The binder covered a patch of a bacterial MmcQ-like protein where strands and loops meet. The strands presented aliphatic, lysine and tryptophan side chains, while the loops added aromatic rings, proline, methionine and asparagine.

The target sequence was: MNIEELRDYCISKHLSTEETPFGPDTLVFKVLGKVFLLVGLDQVDQLTFNVKCDPEYAVELREKYEHTVLPGYHMNKKHWNTVHANRQLPDQKLKELIDHSFDLVVQSLPKKEREKIQN

The starting design, a minibinder of 63 residues, was: MREEVRRLKRRIRRALRRVRNEEDREYLRALGDLTDEQLIILMENDIVDVEALERLLREVERQ

Backbone model:
Amino acid sequence: MNIEELRDYCISKHLSTEETPFGPDTLVFKVLGKVFLLVGLDQVDQLTFNVKCDPEYAVELREKYEHTVLPGYHMNKKHWNTVHANRQLPDQKLKELIDHSFDLVVQSLPKKEREKIQN
Amino acid sequence: MREEVRRLKRRIRRALRRVRNEEDREYLRALGDLTDEQLIILMENDIVDVEALERLLREVERQ
Repeated sequence: MNIEELRDYCISKHLSTEETPFGPDTLVFKVLGKVFLLVGLDQVDQLTFNVKCDPEYAVELREKYEHTVLPGYHMNKKHWNTVHANRQLPDQKLKELIDHSFDLVVQSLPKKEREKIQN
Repeated sequence: MREEVRRLKRRIRRALRRVRNEEDREYLRALGDLTDEQLIILMENDIVDVEALERLLREVERQ
């Protein structure tokens, strides 16, 4: 998965936004004001992105894909993984990890906000 | 939150003068370079582990 495919998938999600609150070199994707993915645009050789994950599932993923799914570097390692987009994982699996993050963030929203989301 | 963030940034700036570990220095410098608004985004979205950060700051302060 390249950066254009990653962006296209993230913006296709219902009520998502693409923002640059940390400057032009970092894309932040939000759903109703909450972050579900961050990606650095200045990566040349290895594209990585950061997603939220259930803590128990995050440990399982890191054990299974130990060079591709990593604890979030300088991030809250309980809730955030760093994922390599161009290693062992097929695009369908990468999309599943993005969906997982999106769904967790949506579930964390107040009921009134959740009702705005069809899925 | 804004007052908590301002207090935290002051602690980070002080810790940068004393921190010995290079990886910890890089982390603290990155956080200290953020605006209050940017750090609030990271805290509100559980991107920064505030408890772990506070433990790091206490460790450096005890040196």

On the target, Lys34, Val35, Leu38, Lys52 and Trp80 lay in strands, and Pro21, Phe22 and the stretch from Tyr73 to Asn76 lay in loops. All structures and binding outcomes here were computed, and none was measured. Each candidate carried one or more replacements in the binder and was built on, and compared with, the best design so far, called the incumbent.

Gln38Arg was strongly disfavored by the calculation. From the binder's third helix, the glutamine had hydrogen bonded to the backbone of target Pro21 and rested against target Phe22. With arginine, the binder could not be placed reliably, so the new contacts were unknown. A longer, charged side chain may have been a poor substitute for the neutral amide.

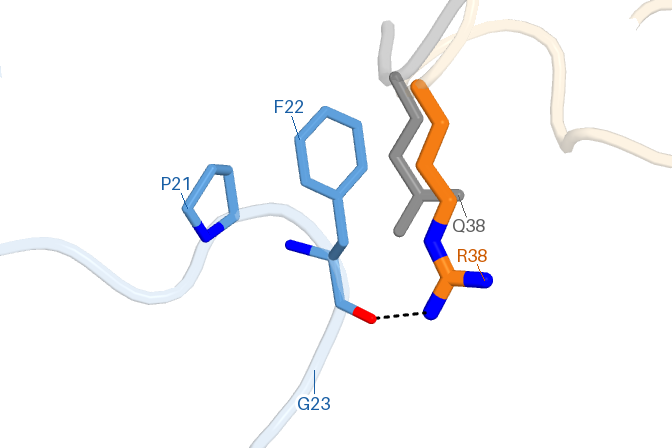
Binder Gln38Arg is shown near target Pro21, Phe22 and Gly23, with the old side chain gray, the new one orange and target residues blue. These views use one predicted model apiece and draw its polar contacts as dashes; the description keeps to bonds found in a majority of the models.

Predicted affinity fell with Tyr27Thr + Asp46Trp. In the second helix, threonine lost the tyrosine's contact with target His74. In the loop after the third helix, tryptophan traded a salt bridge to target Lys52 for contact with target His79, keeping the backbone hydrogen bonds to target Asn76 and Trp80. Binder Leu34 also left target Phe22. Neither replacement could be blamed alone.

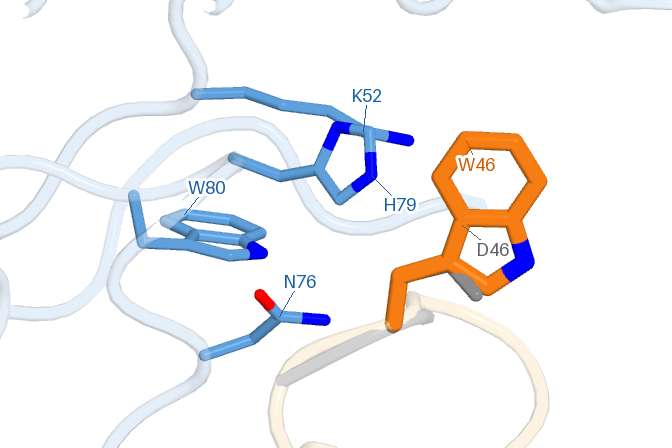
Binder Asp46Trp is shown with target Lys52, Asn76, His79 and Trp80.

Asp46Asn + Ile47Val was predicted to destabilize the complex. Both loop positions kept their backbone hydrogen bonds, but neutral asparagine gave up the salt bridge to target Lys52. Valine, one carbon smaller than isoleucine, still met target Met75 and Trp80 but no longer reached target Leu38. Either loss could have contributed.

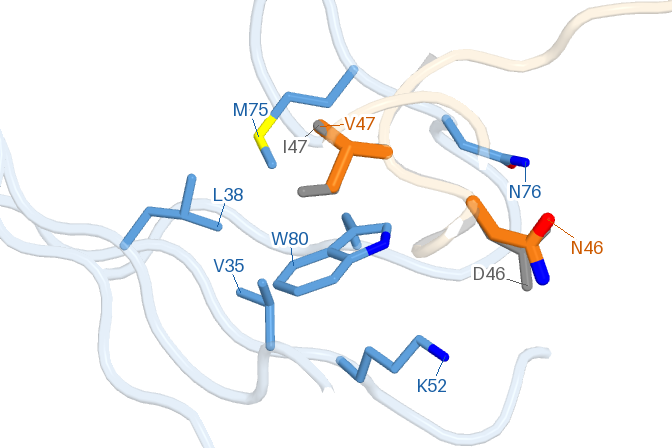
Binder Asp46Asn + Ile47Val appears among target Leu38, Lys52, Met75, Asn76 and Trp80.

With Asn45Trp, predicted affinity fell sharply. This third-helix asparagine had lain against target Val35 and hydrogen bonded to its backbone, while its own backbone bonded to target Trp80. The candidate yielded no trustworthy bound arrangement. A bulky indole probably could neither fit the space nor reproduce the amide's hydrogen bonding.

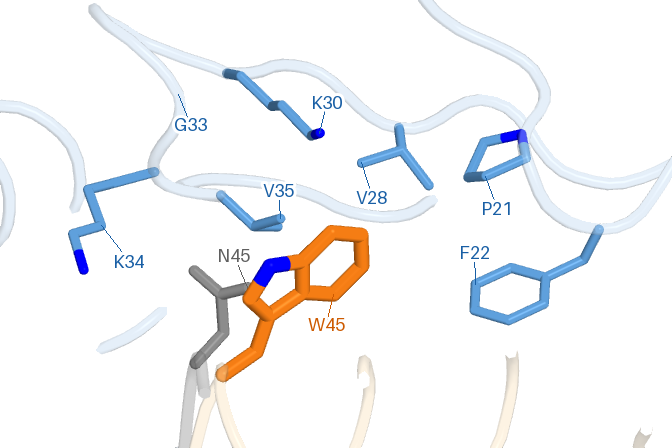
Binder Asn45Trp is drawn with nearby target residues, including Phe22, Lys34 and Val35.

Ala30His was favored by the calculation and became the incumbent. Alanine, in the second helix, had made no lasting contact with the target, whereas histidine reached target His74. Imidazole rings offer flat surfaces for packing, and the gain plausibly came from extending the interface to a position that had been too short to take part.

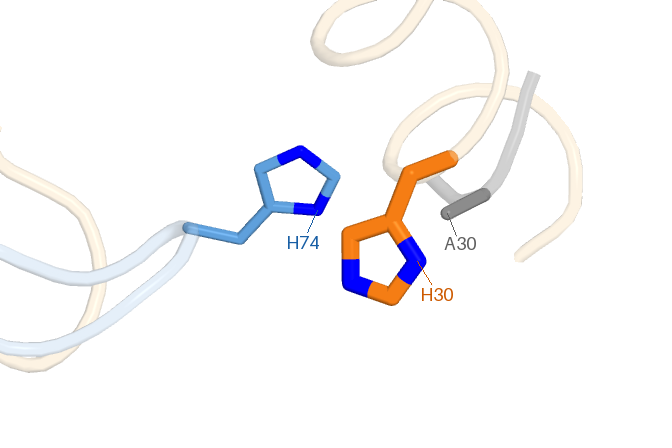
Binder Ala30His is shown beside target His74.

The calculation disfavored Glu26Met + Ile47Tyr. In the incumbent, Glu26 of the second helix lay against target His74, but methionine only grazed that residue and target Tyr73. Tyrosine at position 47 retained the contacts with target Leu38, Met75 and Trp80 and the backbone bond to target Asn76. Looser packing at His74 or an awkward fit of the larger, more polar ring could have been responsible.

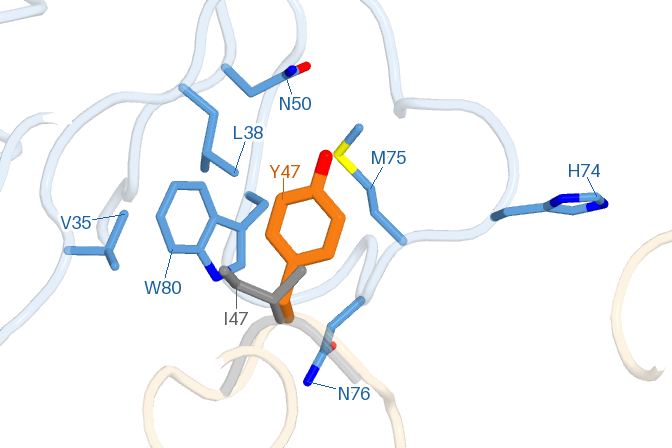
Binder Ile47Tyr appears with target Val35, Leu38, Met75, Asn76 and Trp80.

Leu42Tyr was predicted to stabilize the complex, and it joined His30 in the incumbent. Both the old and the new side chain leaned on target Phe22 from the third helix. An aromatic ring may have met the phenylalanine over a broader surface, although the unchanged partner left this an inference.

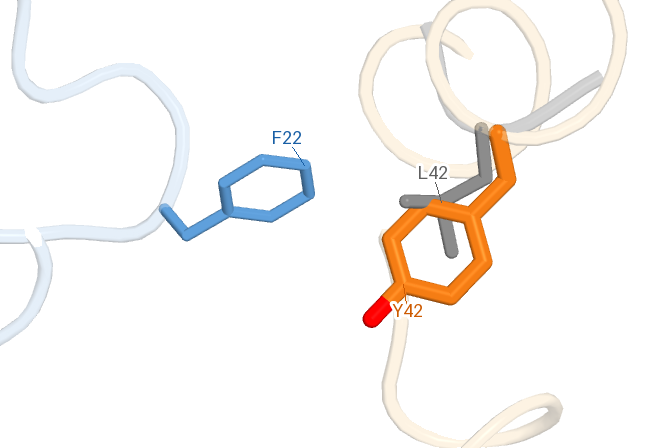
Binder Leu42Tyr is drawn next to target Phe22.

His30Tyr + Asp46Tyr brought a large fall in predicted affinity. Position 30 still touched target His74. Position 46 kept its backbone bonds but lost the salt bridge to target Lys52, and the backbone hydrogen bond between binder Glu44 and target Lys34 also disappeared. The added bulk may have been hard to accommodate, but the contacts did not clearly explain so large a penalty or assign it to either replacement.

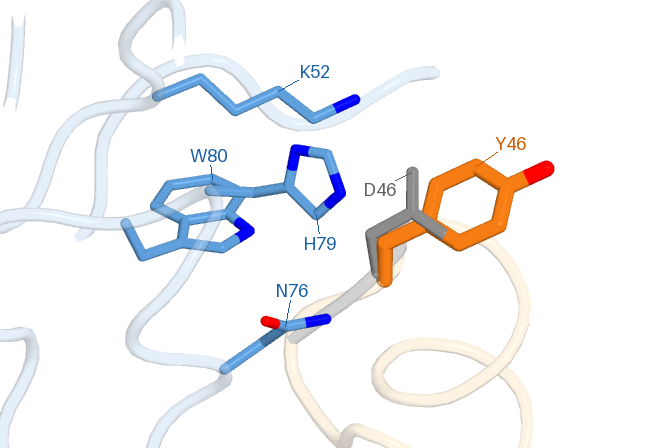
Binder Asp46Tyr is shown near target Lys52, Asn76, His79 and Trp80.

Ile47Val on its own was disfavored by the calculation. Valine again preserved the backbone bond to target Asn76 and the packing against target Met75 and Trp80 while falling short of target Leu38. Removing a single carbon was therefore enough to carry a cost, probably because it left a hydrophobic recess incompletely filled.

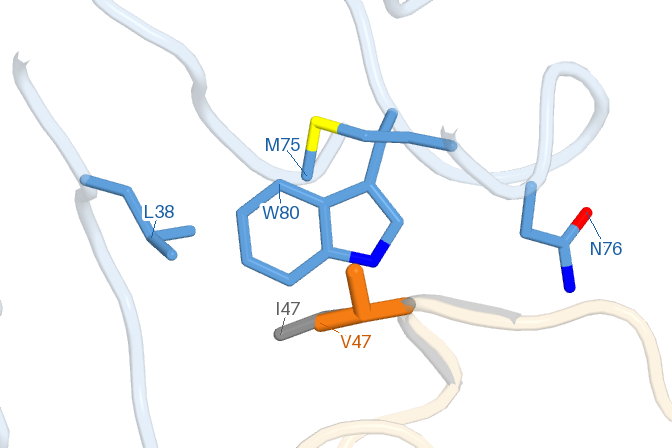
Binder Ile47Val appears with target Leu38, Met75, Asn76 and Trp80.

Glu22Pro left predicted affinity essentially unchanged and was not kept. Neither side chain had a persistent contact with the target. Proline often disrupts helices because it lacks a backbone amide hydrogen, but this site in the second helix apparently tolerated it.

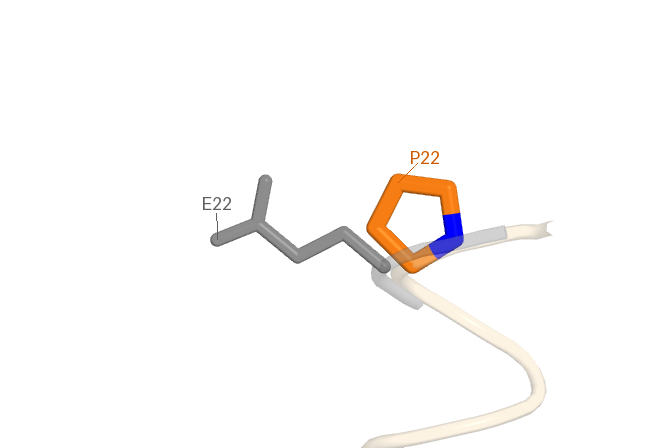
Binder Glu22Pro is shown with no target residue close enough to draw.

Val48Phe was predicted to destabilize the complex severely. This loop valine had only brushed target Asn76, and phenylalanine made similarly marginal contact with target Met75 and Asn76. Those contacts did not explain the result. One possibility was that the ring disturbed the shape of the binder loop that also carried Asp46 and Ile47.

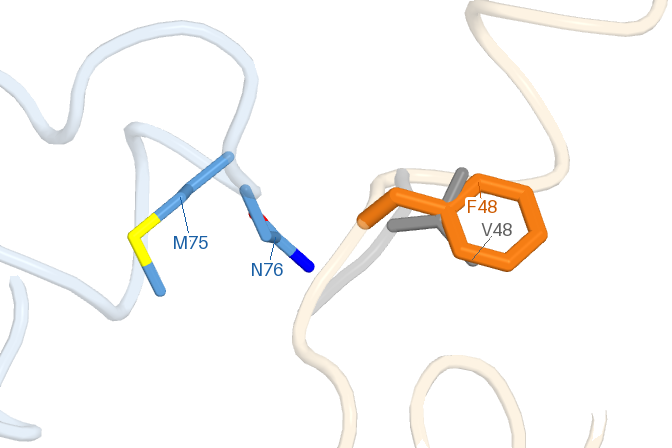
Binder Val48Phe is drawn near target Met75 and Asn76.

The calculation was about neutral toward Asp46Gln, so the incumbent kept its aspartate. Glutamine replaced the salt bridge to target Lys52 with a hydrogen bond, lay against that lysine and target His79, and held the backbone bonds to target Asn76 and Trp80. Binder Glu44 lost its backbone bond to target Lys34. Neither that bond nor the negative charge at position 46 appeared indispensable.

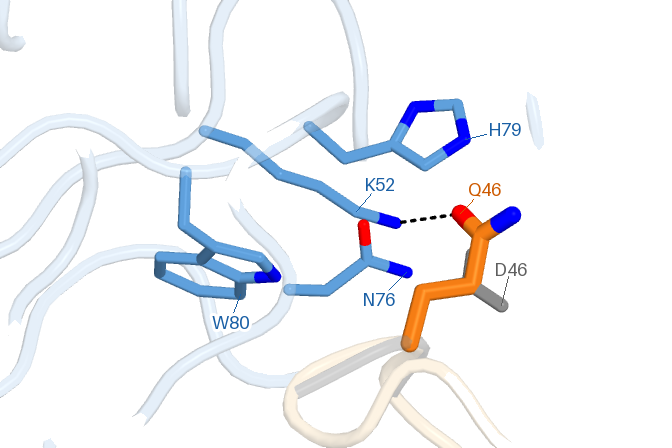
Binder Asp46Gln appears among target Lys52, Asn76, His79 and Trp80.

Predicted affinity fell steeply with Glu26Ser + Gln38Arg. Serine formed a hydrogen bond to target His74, which glutamate only skimmed in this incumbent. Arginine stayed against target Phe22 but lacked the bond to the backbone of target Pro21, and binder Leu34 lost contact with Phe22. Since Gln38Arg alone had been strongly disfavored, it was the likelier cause, and the serine's own effect remained unknown.

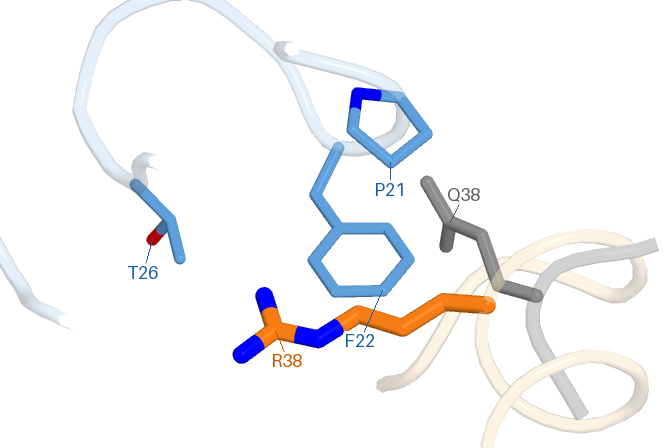
Binder Gln38Arg is shown with target Pro21, Phe22 and Thr26.

Predicted affinity rose with Val5Ala + Leu34Phe, and both replacements passed into the incumbent. Position 5, in the first helix, had no regular target contact before or after. At loop position 34, phenylalanine took over the leucine's contact with target Phe22. Elsewhere, binder Ile47 gained contact with target Val35, and binder Glu44 lost its backbone bond to target Lys34. Packing between the aromatic rings was a plausible explanation, but neither replacement was tested separately.

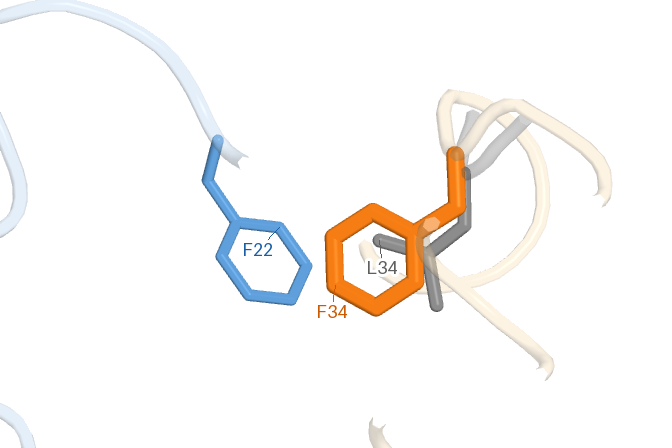
Binder Leu34Phe is drawn beside target Phe22.

Asp46His made no appreciable difference to predicted affinity, and the incumbent stood. Histidine lost the salt bridge to target Lys52 and retained the backbone bonds to target Asn76 and Trp80. Together with the glutamine result, this suggested that the position worked mainly through its backbone, and that a missing salt bridge could not by itself explain the earlier paired losses.

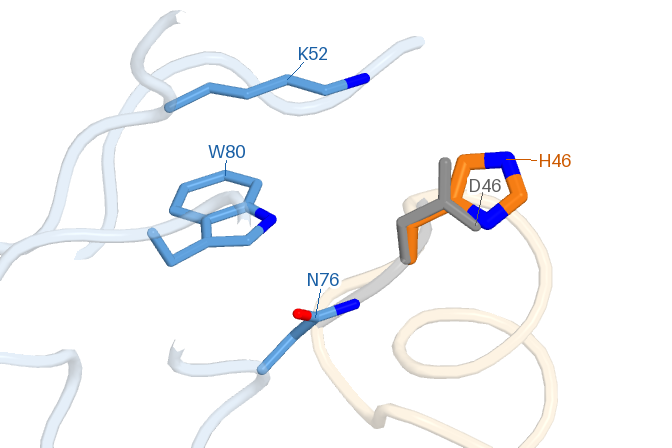
Binder Asp46His appears with target Lys52, Asn76 and Trp80.

Tyr42Trp + Glu44Ala, both in the third helix, was heavily disfavored by the calculation. Tryptophan kept contact with target Phe22 and also reached target Met75. Alanine made a backbone hydrogen bond to target Lys34, which glutamate had scarcely touched, and binder Glu26 settled against target His74. These gains did not account for the outcome, a reminder that added contacts need not improve a prediction.

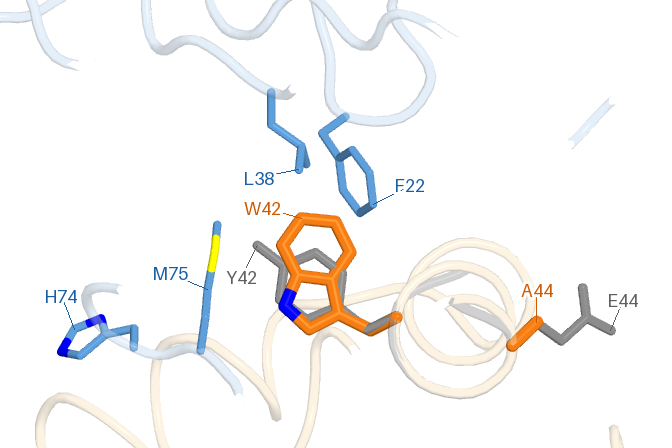
Binder Tyr42Trp + Glu44Ala is shown with target Phe22, Leu38, His74 and Met75.

Tyr42Arg + Ile47Val was predicted to destabilize the complex. Arginine still lay against target Phe22, but valine lost the isoleucine's contacts with target Val35 and Leu38, and binder Ile41 drew away from target Pro21. The result agreed with that of Ile47Val alone, leaving the arginine's share uncertain.

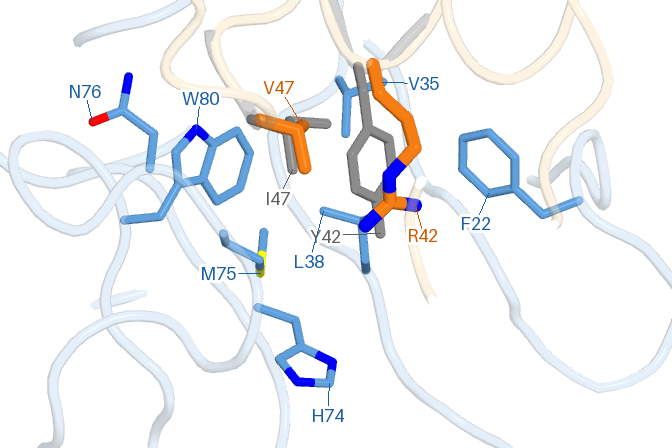
Binder Tyr42Arg + Ile47Val is drawn with target Phe22, Val35, Leu38, Met75 and Trp80.

The best design overall carried Val5Ala + Ala30His + Leu34Phe + Leu42Tyr. The calculation strongly favored it over the starting design, and its interface was modelled with confidence.

Its sequence was: MREEARRLKRRIRRALRRVRNEEDREYLRHLGDFTDEQLIIYMENDIVDVEALERLLREVERQ

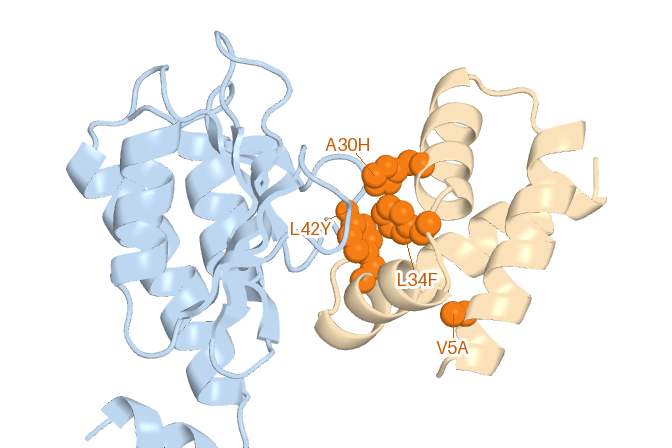
The whole final complex is shown with the target pale blue, the binder pale orange and the side chains that differ from the start as orange spheres.

Against this target, the predictions favored a binder that surrounded target Phe22 with nonpolar and aromatic surface. Binder Tyr42 had the most direct support, Phe34 was favored in combination with Ala5, and Ile41 spanned target Pro21 and Phe22. At target His74, the favored arrangement offered the rings of binder Tyr27 and His30. The predictions also favored neutral amides able to bond to the target backbone, with binder Gln38 at target Pro21 and binder Asn45 at target Val35. Binder position 47 was best served by isoleucine, a branched hydrophobic side chain long enough to reach target Leu38 as well as Met75 and Trp80. Position 46 accepted aspartate, glutamine or histidine, each keeping the backbone bonds to target Asn76 and Trp80.

The predictions argued against arginine at binder position 38, tryptophan at 45, valine at 47 and phenylalanine at 48. Tryptophan or tyrosine at 46, tyrosine at 47, and tryptophan or arginine at 42 also warranted caution, although each was disfavored only alongside another replacement.